# Shaping a nanobody against the terminase small subunit

The surface that this nanobody covered on the terminase small subunit ran from a helix, where charged side chains surrounded a hydrophobic patch, to a neighboring loop bearing methionine and cysteine. All structures and binding outcomes here were computed predictions, with no experimental measurements behind them.

Target sequence: MAKAEKTRCSNQWTEARYNSFIKSGIRSLTRKWKPMFDALKEAQTERKINPKTGKLAMHYKCAMCGNDSPLKEVAVDHINPIVPVDHEASWDEIIERALVEVDGFQVLCKEPCHKIKTKEENDARREFKKSRDS

Starting nanobody: QVQLVETGGGLVQAGGSLRLSCAASGNISSITIMGWFRQAPGKQRELVAAITSRGSTVYADSVKGRFTISRDNTKGSVYLQMNSLKPEDTAVYYCAAWVRGPRRANPQYWGRGTQVTVSS

Residues are numbered sequentially along each chain, not by an antibody scheme. The binder's CDR1 and CDR2 loops lay against target I116, K119, E120 and D123 on the helix, while its CDR3 and framework covered target M64, C65 and N67. Each design was made from the best design so far and compared with it.

## The helix face and the methionine loop

When S56R was made in the binder, predicted binding went down sharply. The CDR2 serine had rested against target K119 and hydrogen-bonded to target D123, whereas the arginine variant could not be placed reliably. A long, positive side chain may have fitted poorly where a short hydroxyl reached the aspartate. Serine was kept.

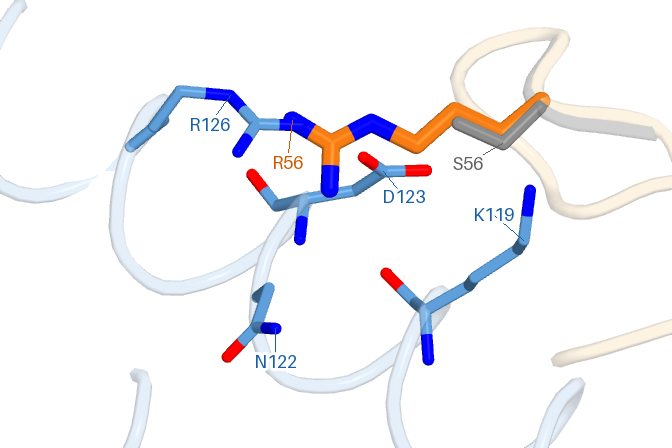
S56R laid onto the earlier pose near target K119, N122, D123 and R126, with the old side chain gray, the new one orange and target residues blue. Only one of the repeated predictions is pictured each time, with dashes for its possible hydrogen bonds; a bond that most other predictions lack is treated as absent in the text.

With W98P in CDR3, the expected affinity decreased greatly. Tryptophan had lain against target M64, and with proline no dependable binding arrangement emerged. Proline removes both the broad ring and the backbone amide hydrogen, so it could have cost packing and distorted the base of the loop. The starting design remained the best so far.

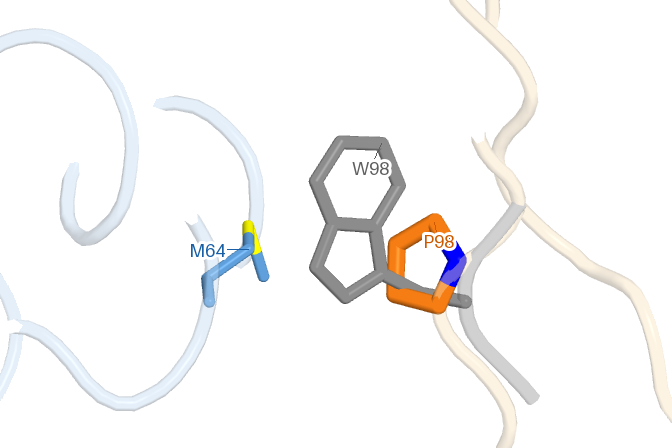
W98P beside target M64.

## CDR3 and the rim of the site

The computed verdict on R104N was improved binding. The CDR3 arginine had only leaned on target D103; asparagine kept that contact and added a hydrogen bond to it. Binder Q108 also gained a hydrogen bond to the backbone of target A63. A compact amide apparently suited this spot better than a long cation, even beside an acid, and R104N was carried forward.

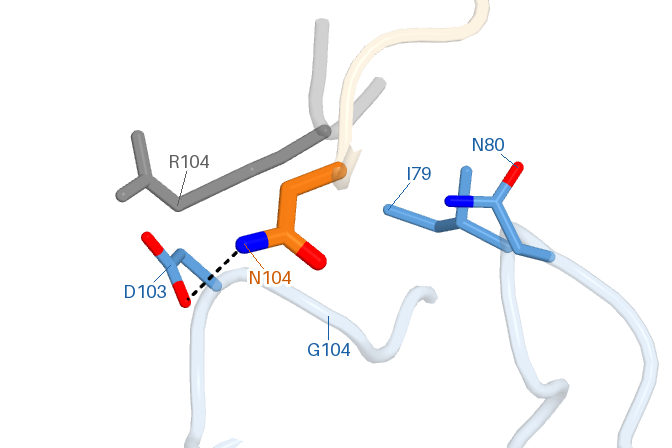
R104N among target I79, N80, D103 and G104.

Per the model, S56G/R103Y probably impaired recognition of the target. Glycine gave up the hydrogen bond to target D123 and only grazed target I116. In CDR3, arginine had brushed target N80, while tyrosine settled against target K117. The binder also sat differently overall, so the loss could not be assigned to either substitution. Neither was kept.

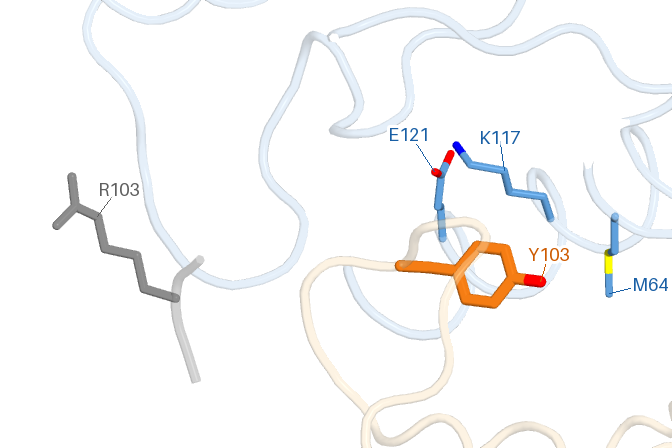
R103Y near target M64, K117 and E121, with the old binder laid onto the new pose.

## CDR1 and CDR2 along the helix

I33A/S56L appeared highly detrimental to predicted binding. Binder I33 had contacted target I116 and E120, and binder S56 had bonded to target D123, but the variant had no trustworthy placement. Alanine offers less hydrophobic surface and leucine has no hydroxyl, so either could have contributed. The pair was discarded.

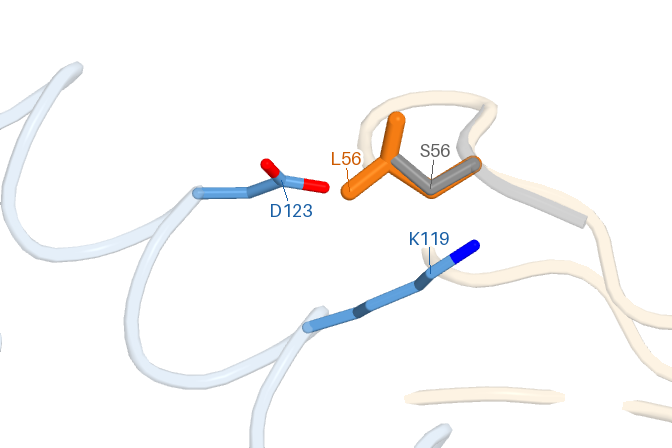
S56L laid onto the earlier pose beside target K119 and D123.

When T32K was introduced into CDR1, modelled binding fell steeply. Threonine had sat against target E120, and the lysine variant found no convincing position on the target. An opposite charge nearby was evidently not enough to make lysine a good fit, and threonine stayed.

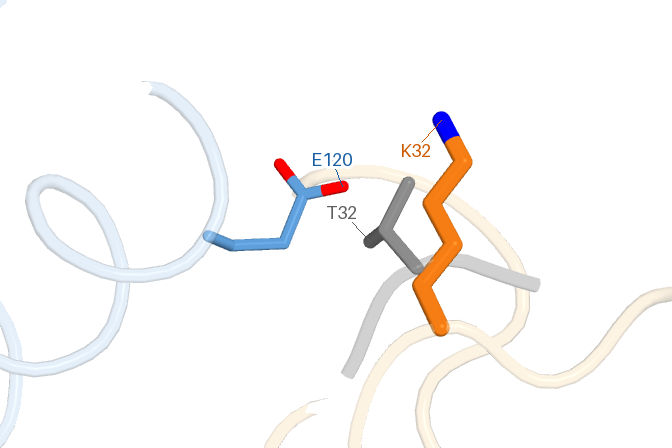
T32K beside target E120.

## Between the loop and the helix

With N106F, the predicted affinity increased. The CDR3 asparagine had only skimmed target I79 and K117, whereas phenylalanine packed against target M64 and K117. Binder V58 also gained contact with target K115. The ring plausibly filled an underused space between the methionine and the hydrocarbon stem of the lysine. N106F joined R104N in the best design so far.

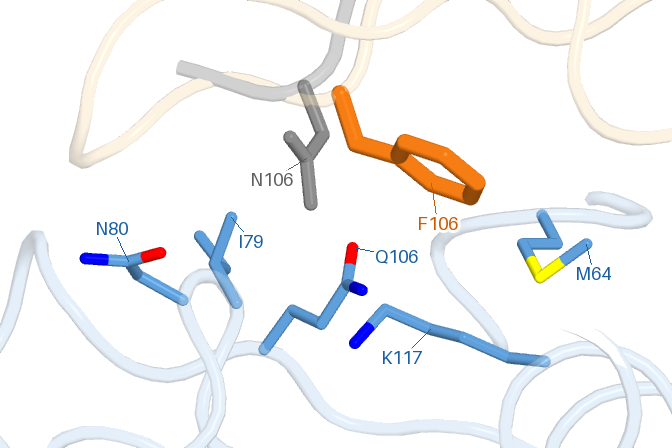
N106F among target M64, I79, N80, Q106 and K117.

The modelled verdict on T32K/V58F was reduced binding. Lysine kept threonine's contact with target E120. In CDR2, valine had touched target K115, I116 and K119, but phenylalanine lost K115, and binder T52 came away from target I116 and K119. The bulky ring may have displaced its neighbor, although this design did not separate the two substitutions. Both were dropped.

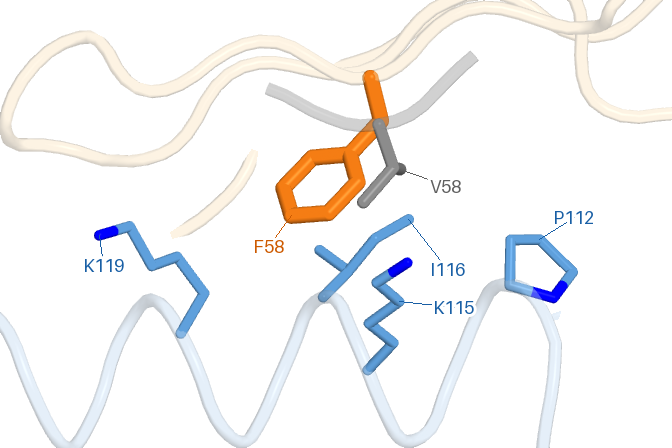
V58F near target P112, K115, I116 and K119.

Per the model, Q108L probably weakened recognition. The CDR3 glutamine had by then only light contact with target A63 and M64, and leucine pressed more fully against M64. Binder S53 gained a hydrogen bond to target E120, but binder V58 lost target K115, and binder N104 lost target D103 and G104. The local gain seemed to be outweighed by losses elsewhere, and glutamine was retained.

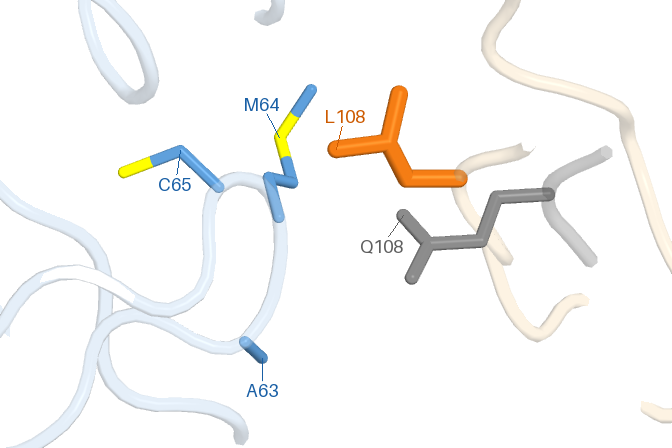
Q108L beside target A63, M64 and C65.

A105G appeared detrimental to computed binding. Alanine and glycine alike made only glancing contact with target I79, yet binder N104 lost its packing against target D103 and G104, as did binder T52 against target I116. Glycine allows more backbone freedom, so alanine may have helped to hold CDR3 in shape. It stayed in place.

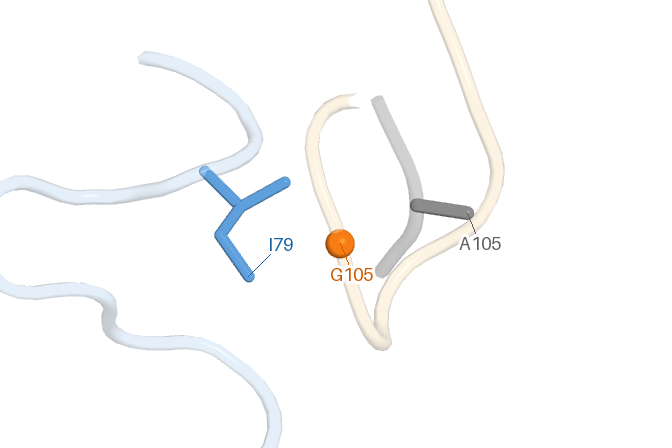
A105G beside target I79.

## The charged residues around the helix

When T32K was made alone, now with binder F106 present, predicted binding again went down sharply. Lysine met target E120 just as threonine had. The losses lay in CDR3, where N104 left target D103 and G104, and F106 left target K117. The local contacts did not explain this distant effect, and the substitution was rejected.

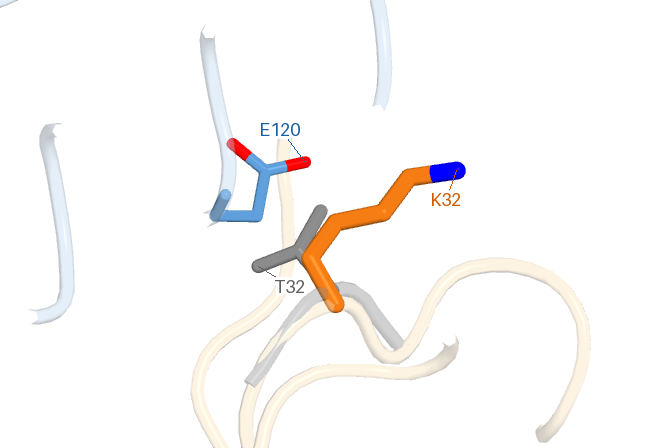
T32K next to target E120.

With T32L/V58H, the expected affinity rose. Leucine preserved the contact with target E120. Histidine kept valine's contacts with target K115 and I116, exchanged target K119 for P112, and hydrogen-bonded to target E111. Elsewhere, binder L47 reached target I116 and binder S53 bonded to target E120, while binder T52 and S56 lost packing against target I116 and K119, respectively.

A ring able both to pack and to hydrogen-bond may have suited this partly polar patch, though neither substitution was tested alone. Both were carried forward.

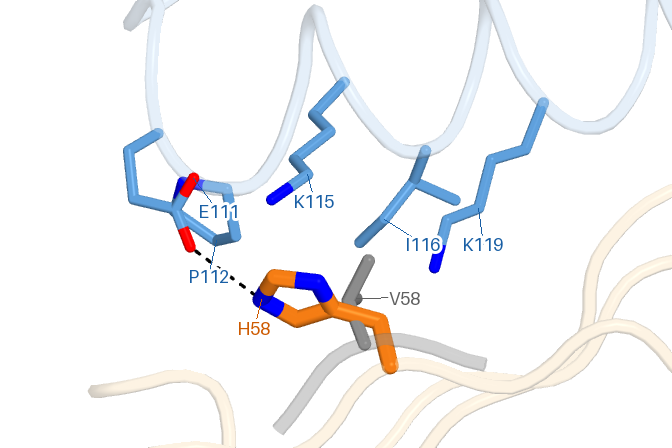
V58H among target E111, P112, K115, I116 and K119.

## The edges and center of the interface

The predicted verdict on N104R, a return to the original residue, was greatly reduced binding. Asparagine had nestled against target D103 and G104. Arginine kept the D103 contact and formed a salt bridge with target E42, and binder W98 gained a hydrogen bond to the backbone of target M64. However, binder F106 lost target K117, suggesting that accommodating the long side chain disturbed CDR3 packing. Asparagine was kept.

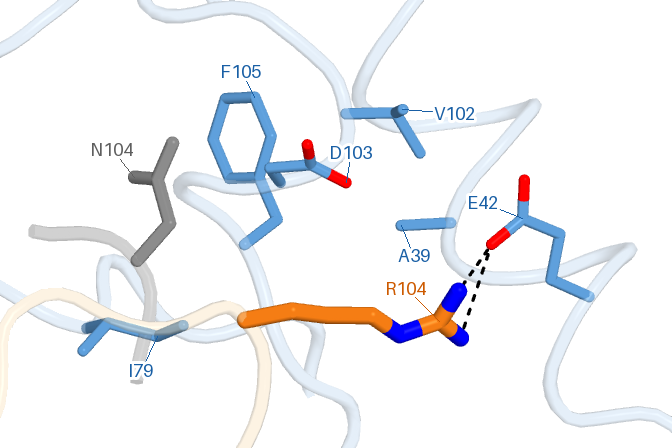
N104R near target E42, I79, V102 and D103, with the old binder laid onto the new pose.

Per the model, T57K probably left recognition about the same. Both residues hydrogen-bonded to target K119 through the CDR2 backbone, which likely explained why the side chain mattered little. The best design so far kept its threonine.

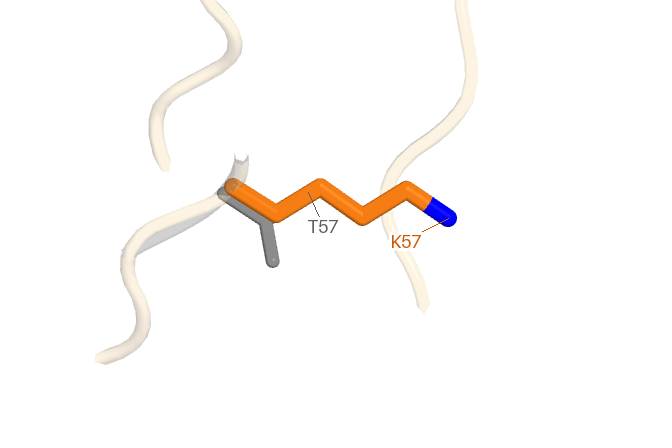
T57K, with no target residue close enough to be drawn.

I33L/F106H appeared strongly detrimental to modelled binding. Leucine retained isoleucine's contacts with target I116 and E120, but histidine lay against target I79 and N80, away from phenylalanine's partners, target M64 and K117. Binder H58 lost its hydrogen bond to target E111, and binder Q108 lost its bond to the backbone of target A63.

In exchange, binder S56 and Q108 gained packing against target K119 and M64, respectively, and the backbone of binder R103 bonded to target N80. Losing the hydrophobic ring was a plausible cause of the decline, but an effect of I33L could not be excluded. Neither was kept.

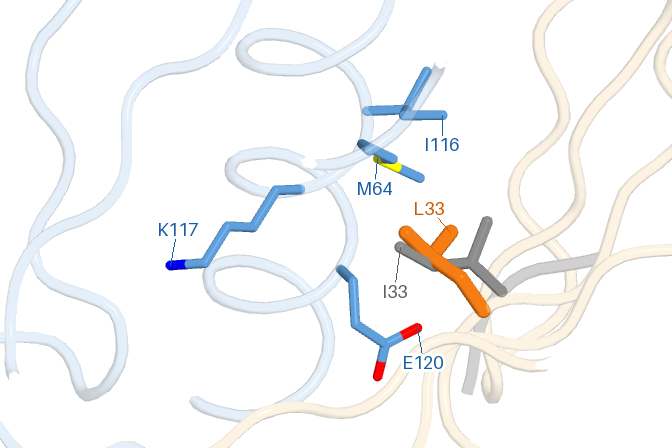
I33L near target M64, I116, K117 and E120.

## The whole interface

The best design overall carried T32L/V58H/R104N/N106F. It was predicted to bind far better than the starting nanobody, and its interface was modelled with confidence.

Final nanobody: QVQLVETGGGLVQAGGSLRLSCAASGNISSILIMGWFRQAPGKQRELVAAITSRGSTHYADSVKGRFTISRDNTKGSVYLQMNSLKPEDTAVYYCAAWVRGPRNAFPQYWGRGTQVTVSS

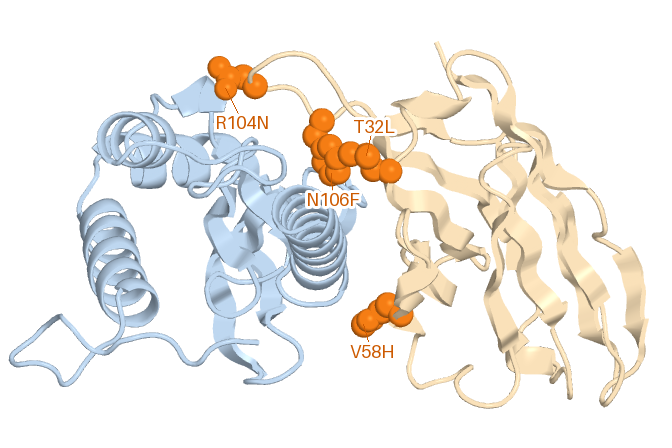
The final complex, with the target pale blue, the binder pale orange and the side chains that differ from the start as orange spheres.

In CDR3, the predictions favored hydrophobic rings at binder W98 and F106 against target M64, with F106 also reaching target K117. They preferred a compact asparagine at binder position 104 beside target D103, alanine over glycine at 105, and glutamine over leucine at 108. Framework residues F37, Q44 and R45 covered target C65 and N67 but were never varied.

Along the helix, the favored design placed binder I33, L47 and A50 around target I116, and offered the small hydroxyl side chains of binder T52, S53 and S56 to target E120 and D123. Binder L32 and H58 were favored as a pair, with the histidine bonding to target E111. Binder position 57 worked through its backbone and tolerated lysine.

The predictions argued against lysine at binder position 32, arginine at 56 or 104, and proline at 98. Although this surface displayed several acidic residues, it favored close packing and short hydrogen-bonding groups over long, positive side chains placed beside them.